Q: The target is the CheW protein from Saccharophagus degradans, with this sequence: MAKFKTSLFHYKDIAISVSTFNGLLGVYVRRYFYSSTLKKCGDGLTVFFGAYICYEDVAIGNDCTIEEYSLLSRCELGNDVVIAAGVSVMSGAHHHNIRDLDTLFRKSQGLLKTVRIGDNTWIGTKSVIMNDIAANSIVGAGAVVTRPVNEFDIVAGVPAKVIGSRKA

The starting design is a 79-residue minibinder: MDLQELHRKLIRAVAEYPSVQRTPLLQMFEFETRDGDLILLQVKRRPSEDGSRVYLDATLIFVTPDDDVEIATEEEPIR

What is the site like?

A: It is mostly loops, with some helix and strand, and mixes hydrophobic patches with polar groups. The structures here are computed, and every effect on binding is a judgment drawn from a structure predictor's rating of the interface, not a measurement.

Q: Call the best design so far the template. What does Y17E+L25M do? Both are binder loop positions: Y17 has no stable contact, and L25 touches target T20.

A: It is predicted to boost binding and becomes the template. E17 meets target N97, while M25 reaches target I16 and F49 as well as T20. The longer, flexible methionine may fill this patch better, though neither mutation is tested alone.

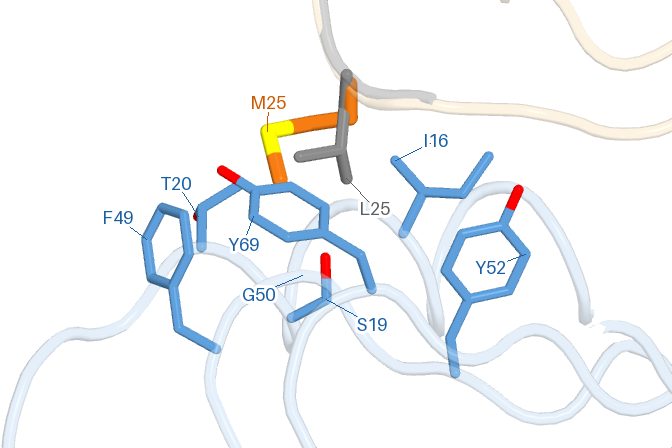
L25M near target I16, T20 and F49, with the old side chain gray, the new one orange and target residues blue. The close-ups each come from a single predicted structure, whose polar contacts are dashed; a bond that most other predictions lack is treated as absent in the text.

Q: What about R34T+Q42I+E70R? Loop residue R34 hydrogen-bonds along target D102 to R106. On the strands, Q42 bonds to target S88 and E70 has no steady partner.

A: Predicted affinity falls sharply, and no reliable pose emerges. Losing the arginine's reach or the glutamine's hydrogen bond could be responsible.

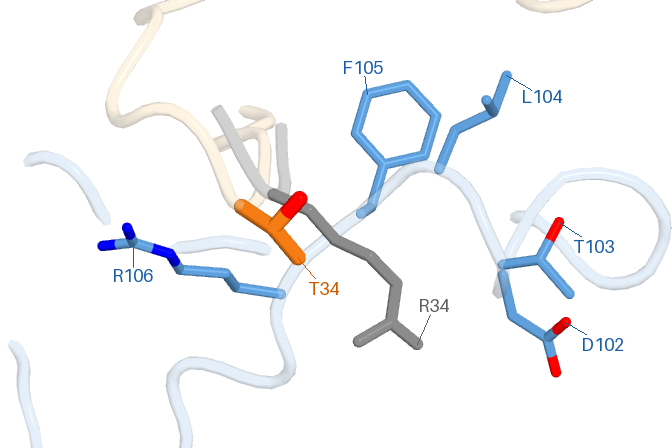
R34T overlaid on the template pose, beside target D102 to R106.

Q: And F29Y+E30T, in the first strand? F29 grazes target K12, while E30 hydrogen-bonds to target S73 and the backbone of S91 and G92.

A: This variant scores far below the template and cannot be placed with confidence. Threonine may be too short for the glutamate's bonds, but the tyrosine could also contribute.

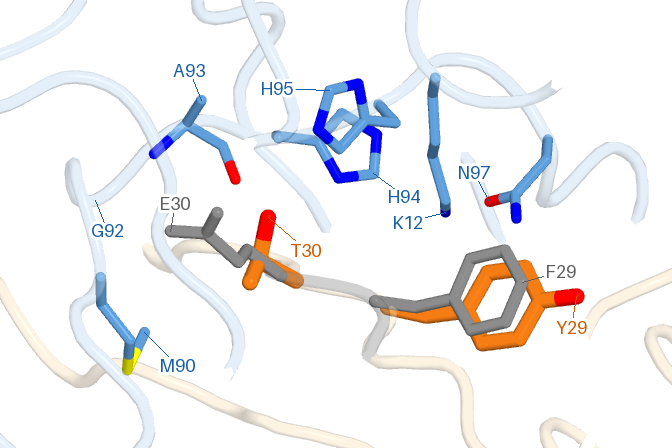
F29Y+E30T overlaid on the template pose, near target K12, M90 and G92.

Q: S52E+D66A changes loop residues with no steady target contact. Does that matter?

A: It is predicted to be very harmful, leaving the pose uncertain. The contacts do not explain why.

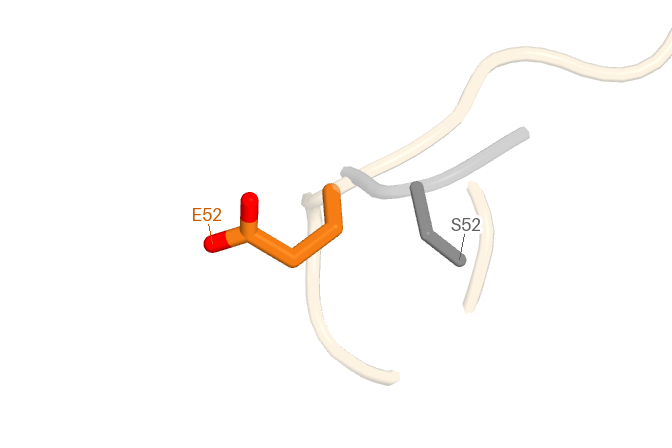
S52E overlaid on the template pose, with no target residue close enough to draw.

Q: How does L26K+E32L+T33I fare? Loop residue L26 rests on target Y69 and L71. In the first strand, E32 forms a salt bridge with target R106, and T33 touches target F105.

A: The calculation strongly disfavors it and finds no convincing pose. Putting a charge on a hydrophobic patch and removing a salt bridge are both plausible costs.

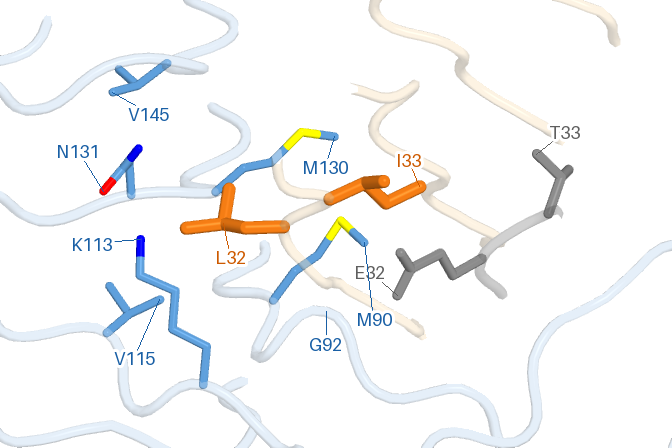
E32L+T33I overlaid on the template pose, with target M90, G92 and M130.

Q: What of Q27Y+E30S+F31N, all in the first strand? Q27 touches target I16, E30 bonds around target S73, and F31 lies against target I98 and F105.

A: It is predicted to diminish binding greatly, with no dependable pose. Serine probably cannot span the glutamate's bonds, and asparagine lacks the ring's hydrophobic surface, but the effects cannot be separated.

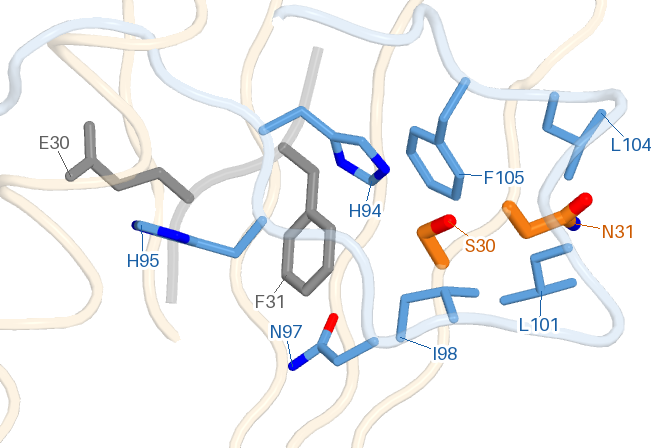
E30S+F31N overlaid on the template pose, near target H95, I98 and F105.

Q: And L10I+F31R+L40A? Helix residue L10 touches target L101 and F105, F31 shares F105, and L40, in the second strand, covers target M90 and V128.

A: Predicted affinity falls steeply, and the binder's placement is unresolved. A charge at 31 and a much smaller side chain at 40 may both undermine hydrophobic packing.

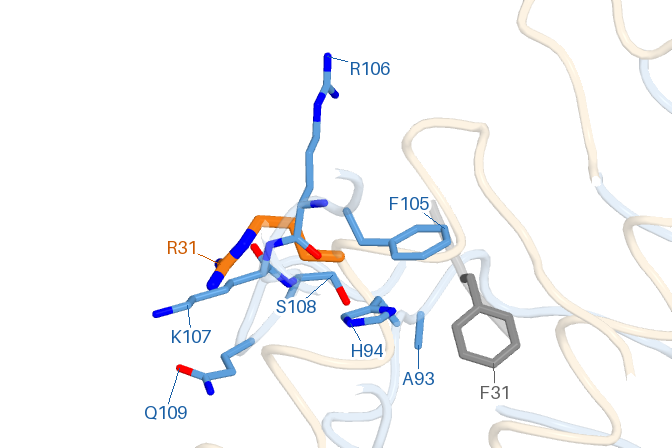
F31R overlaid on the template pose, near target F105, R106 and K107.

Q: What happens with A13E+P24N+E70R? A13, in the first helix, touches target I98. Loop residue P24 and strand residue E70 have no lasting contacts.

A: The calculation favors it, making it the new template. None of the new side chains holds a target contact, but the pose shifts. Binder E17 gains a salt bridge to target R106, F29 settles against that arginine, and E30 adds a hydrogen bond to target S91. Binder K9 and L10 leave target L101. The benefit seems indirect and cannot be assigned to one mutation.

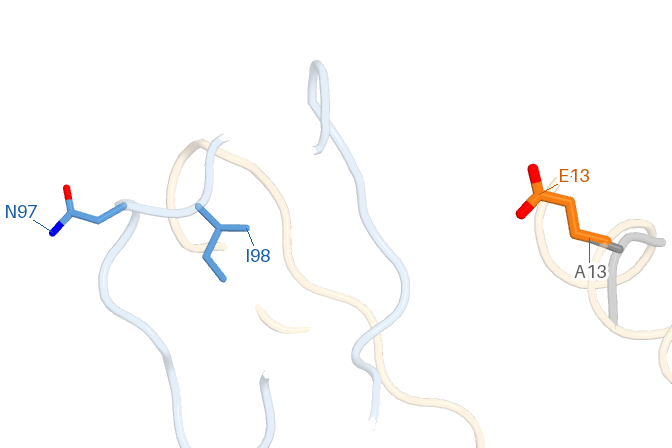
A13E beside target N97 and I98.

Q: How about I61T+D68E? I61, in the third strand, touches target V128, while D68, in the fourth, has no steady partner.

A: It is predicted to be harmless but no improvement, so the template stays. T61 only brushes target M130 and V144, E68 remains free, and binder P65 loses its backbone bond to target R147. The isoleucine's packing appears dispensable.

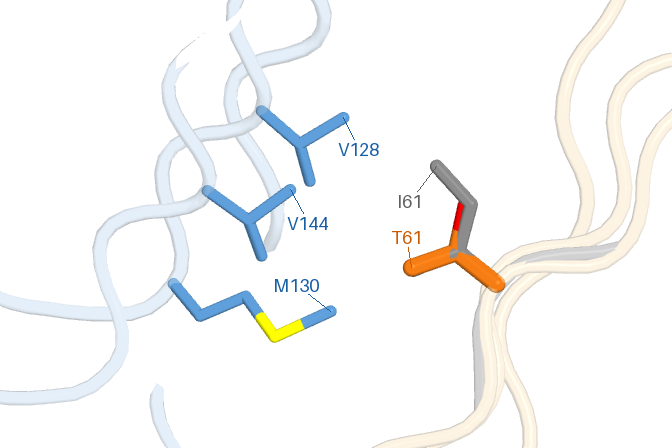
I61T near target V128, M130 and V144.

Q: And L26P+K44Q? L26 touches target L71 and bonds through its backbone to target Y52. Strand residue K44 makes no stable contact.

A: Predicted affinity is about level, and neither mutation is kept. P26 retains the backbone bond and lies against target Y69, while binder M25 adds target G50 and Y69. The new packing may offset the old.

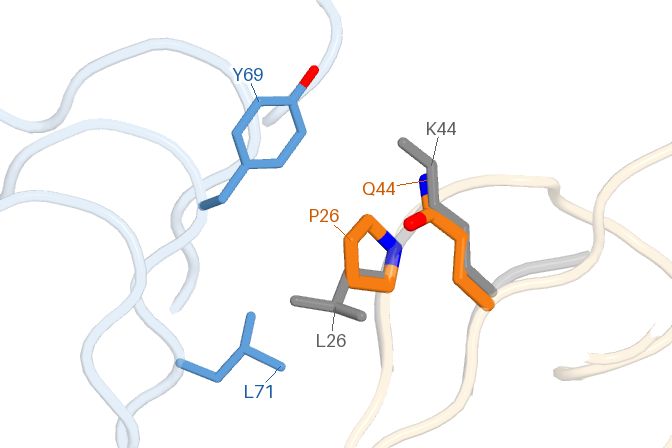
L26P+K44Q with target Y69 and L71.

Q: What does S19H+G36N+V69L do? Helix residue S19 grazes target D13. On the strands, G36 grazes target H96, and V69 sits against target V144, V158 and P159.

A: It scores far below the template. H19 hydrogen-bonds to D13, N36 has no steady contact, and L69 keeps the valine's partners. Elsewhere, binder F29, E32 and L38 lose packing against target R106, K107 and M130, respectively. Replacing a glycine or adding bulk may disturb how the sheet sits, outweighing the new bond.

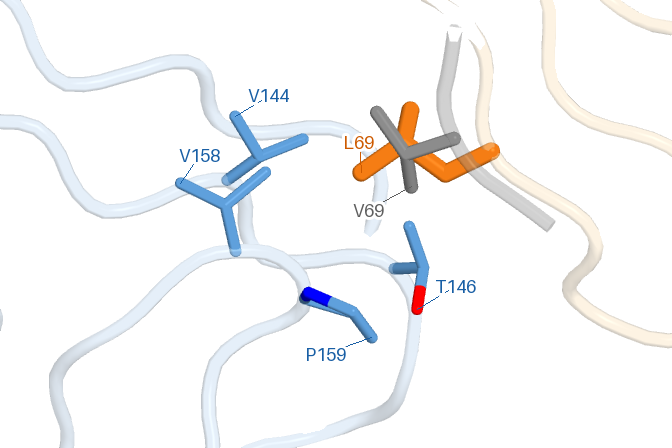
V69L against target V144, V158 and P159.

Q: What about L10F+M25P? L10 now touches target L104, and M25 spans target I16, T20 and F49.

A: The pair is predicted to diminish binding. F10 still meets L104, but P25 keeps only I16. Binder R22 loses its salt bridge to target D13, and T23 leaves target I16. Proline's short reach and rigid backbone may be the cause, though it is not tested alone.

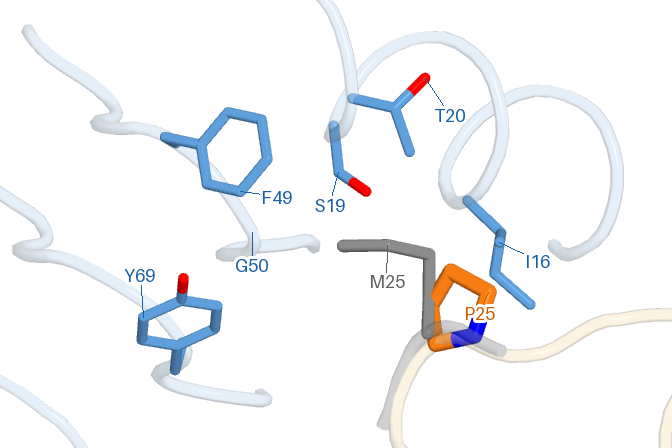
M25P near target I16, T20 and F49.

Q: And S19T+L26P, where S19 skims target D13 and L26 contacts target Y52 and L71?

A: It scores about even with the template, which is retained. T19 touches target K12, and P26 again keeps the Y52 bond while meeting target Y69. Both variants with this proline suggest that leucine is not essential there.

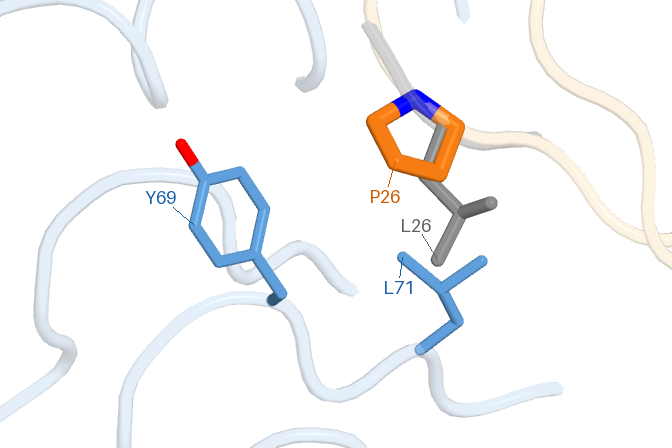
L26P beside target Y69 and L71.

Q: How does E17W+E30W do? E17 pairs with target R106, and E30 hydrogen-bonds to target S73, S91 and K107.

A: Predicted affinity falls. In a shifted pose, W17 touches target H95, and W30 lies along target M90, G92 to H94, and L112. Binder F29 and F31 lose target R106. The added hydrophobic surface apparently does not repay the lost salt bridge and serine bonds.

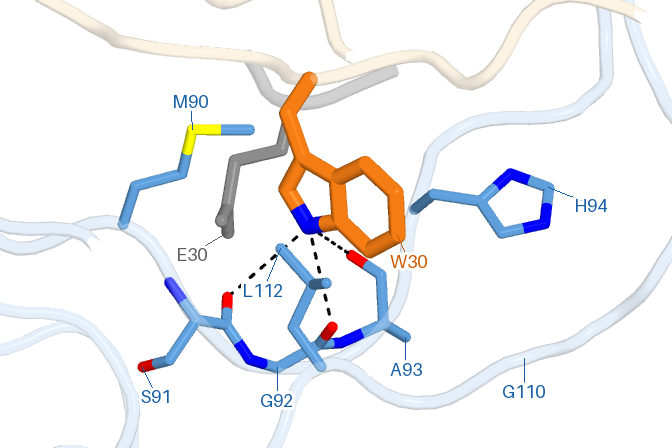
E30W among target M90, G92, H94 and L112.

Q: And Q27E+E30H+V63L? Q27 touches target I16, E30 bonds to those serines, and V63, in the third strand, meets target M130 and T146.

A: This is strongly disfavored by the calculation, with no trustworthy pose. Histidine may fail to reproduce the glutamate's bonds, although charge at 27 or bulk at 63 could also hurt.

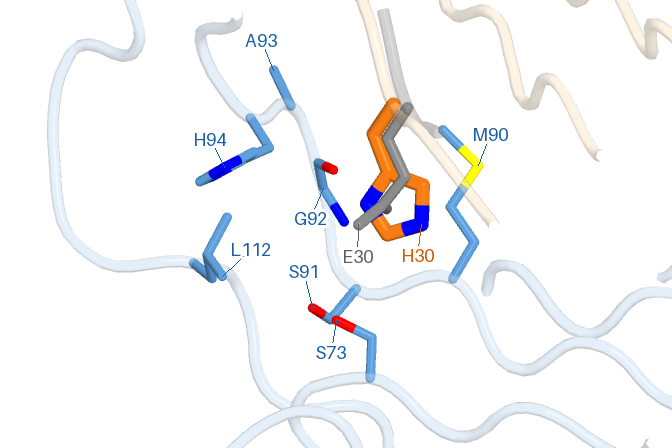
E30H overlaid on the template pose, near target S73, M90 and S91.

Q: Which design is best overall?

A: The one carrying A13E+Y17E+P24N+L25M+E70R, which scores far above the start and has a confidently predicted interface. Its sequence is: MDLQELHRKLIREVAEEPSVQRTNMLQMFEFETRDGDLILLQVKRRPSEDGSRVYLDATLIFVTPDDDVRIATEEEPIR

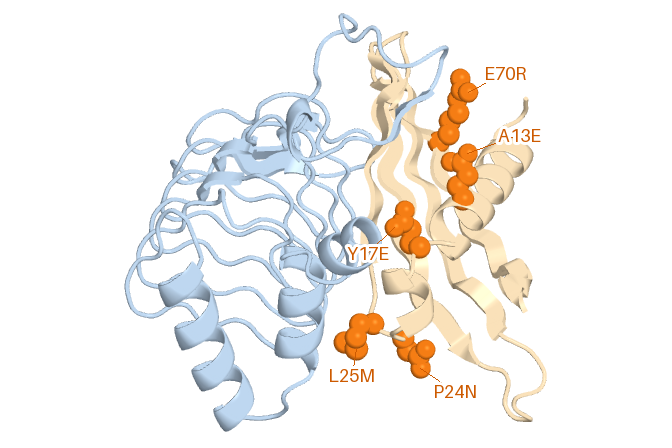
The final complex, with the target pale blue, the binder pale orange and side chains that differ from the start as orange spheres.

Q: What does this target want from a binder?

A: The predictions favor an interface centered on the binder's first strand, with backbone bonds to target F105 and K107. Glutamate suits position 30, reaching target S73 and S91. Every variant replacing it scores lower, though always alongside other mutations. Acidic residues at 17 and 32 pair with target R106 and K107, and aromatic rings at 29 and 31 lie against R106.

Around that center, the favored design has a long hydrophobic side chain at 25 for target I16, T20 and F49. Nonpolar residues at 28, 38, 40, 63 and 69 cover the surface around target L71, M90, M130 and V144. Binder R22, Q42 and D67 add polar links to target D13, S88 and R147.

Proline at 26 and threonine at 61 appear tolerated. With the caution that the mutations come in groups, the predictions argue against proline at 25, polar or charged replacements at 31, and trading away the polar contacts at 30, 32, 34 or 42.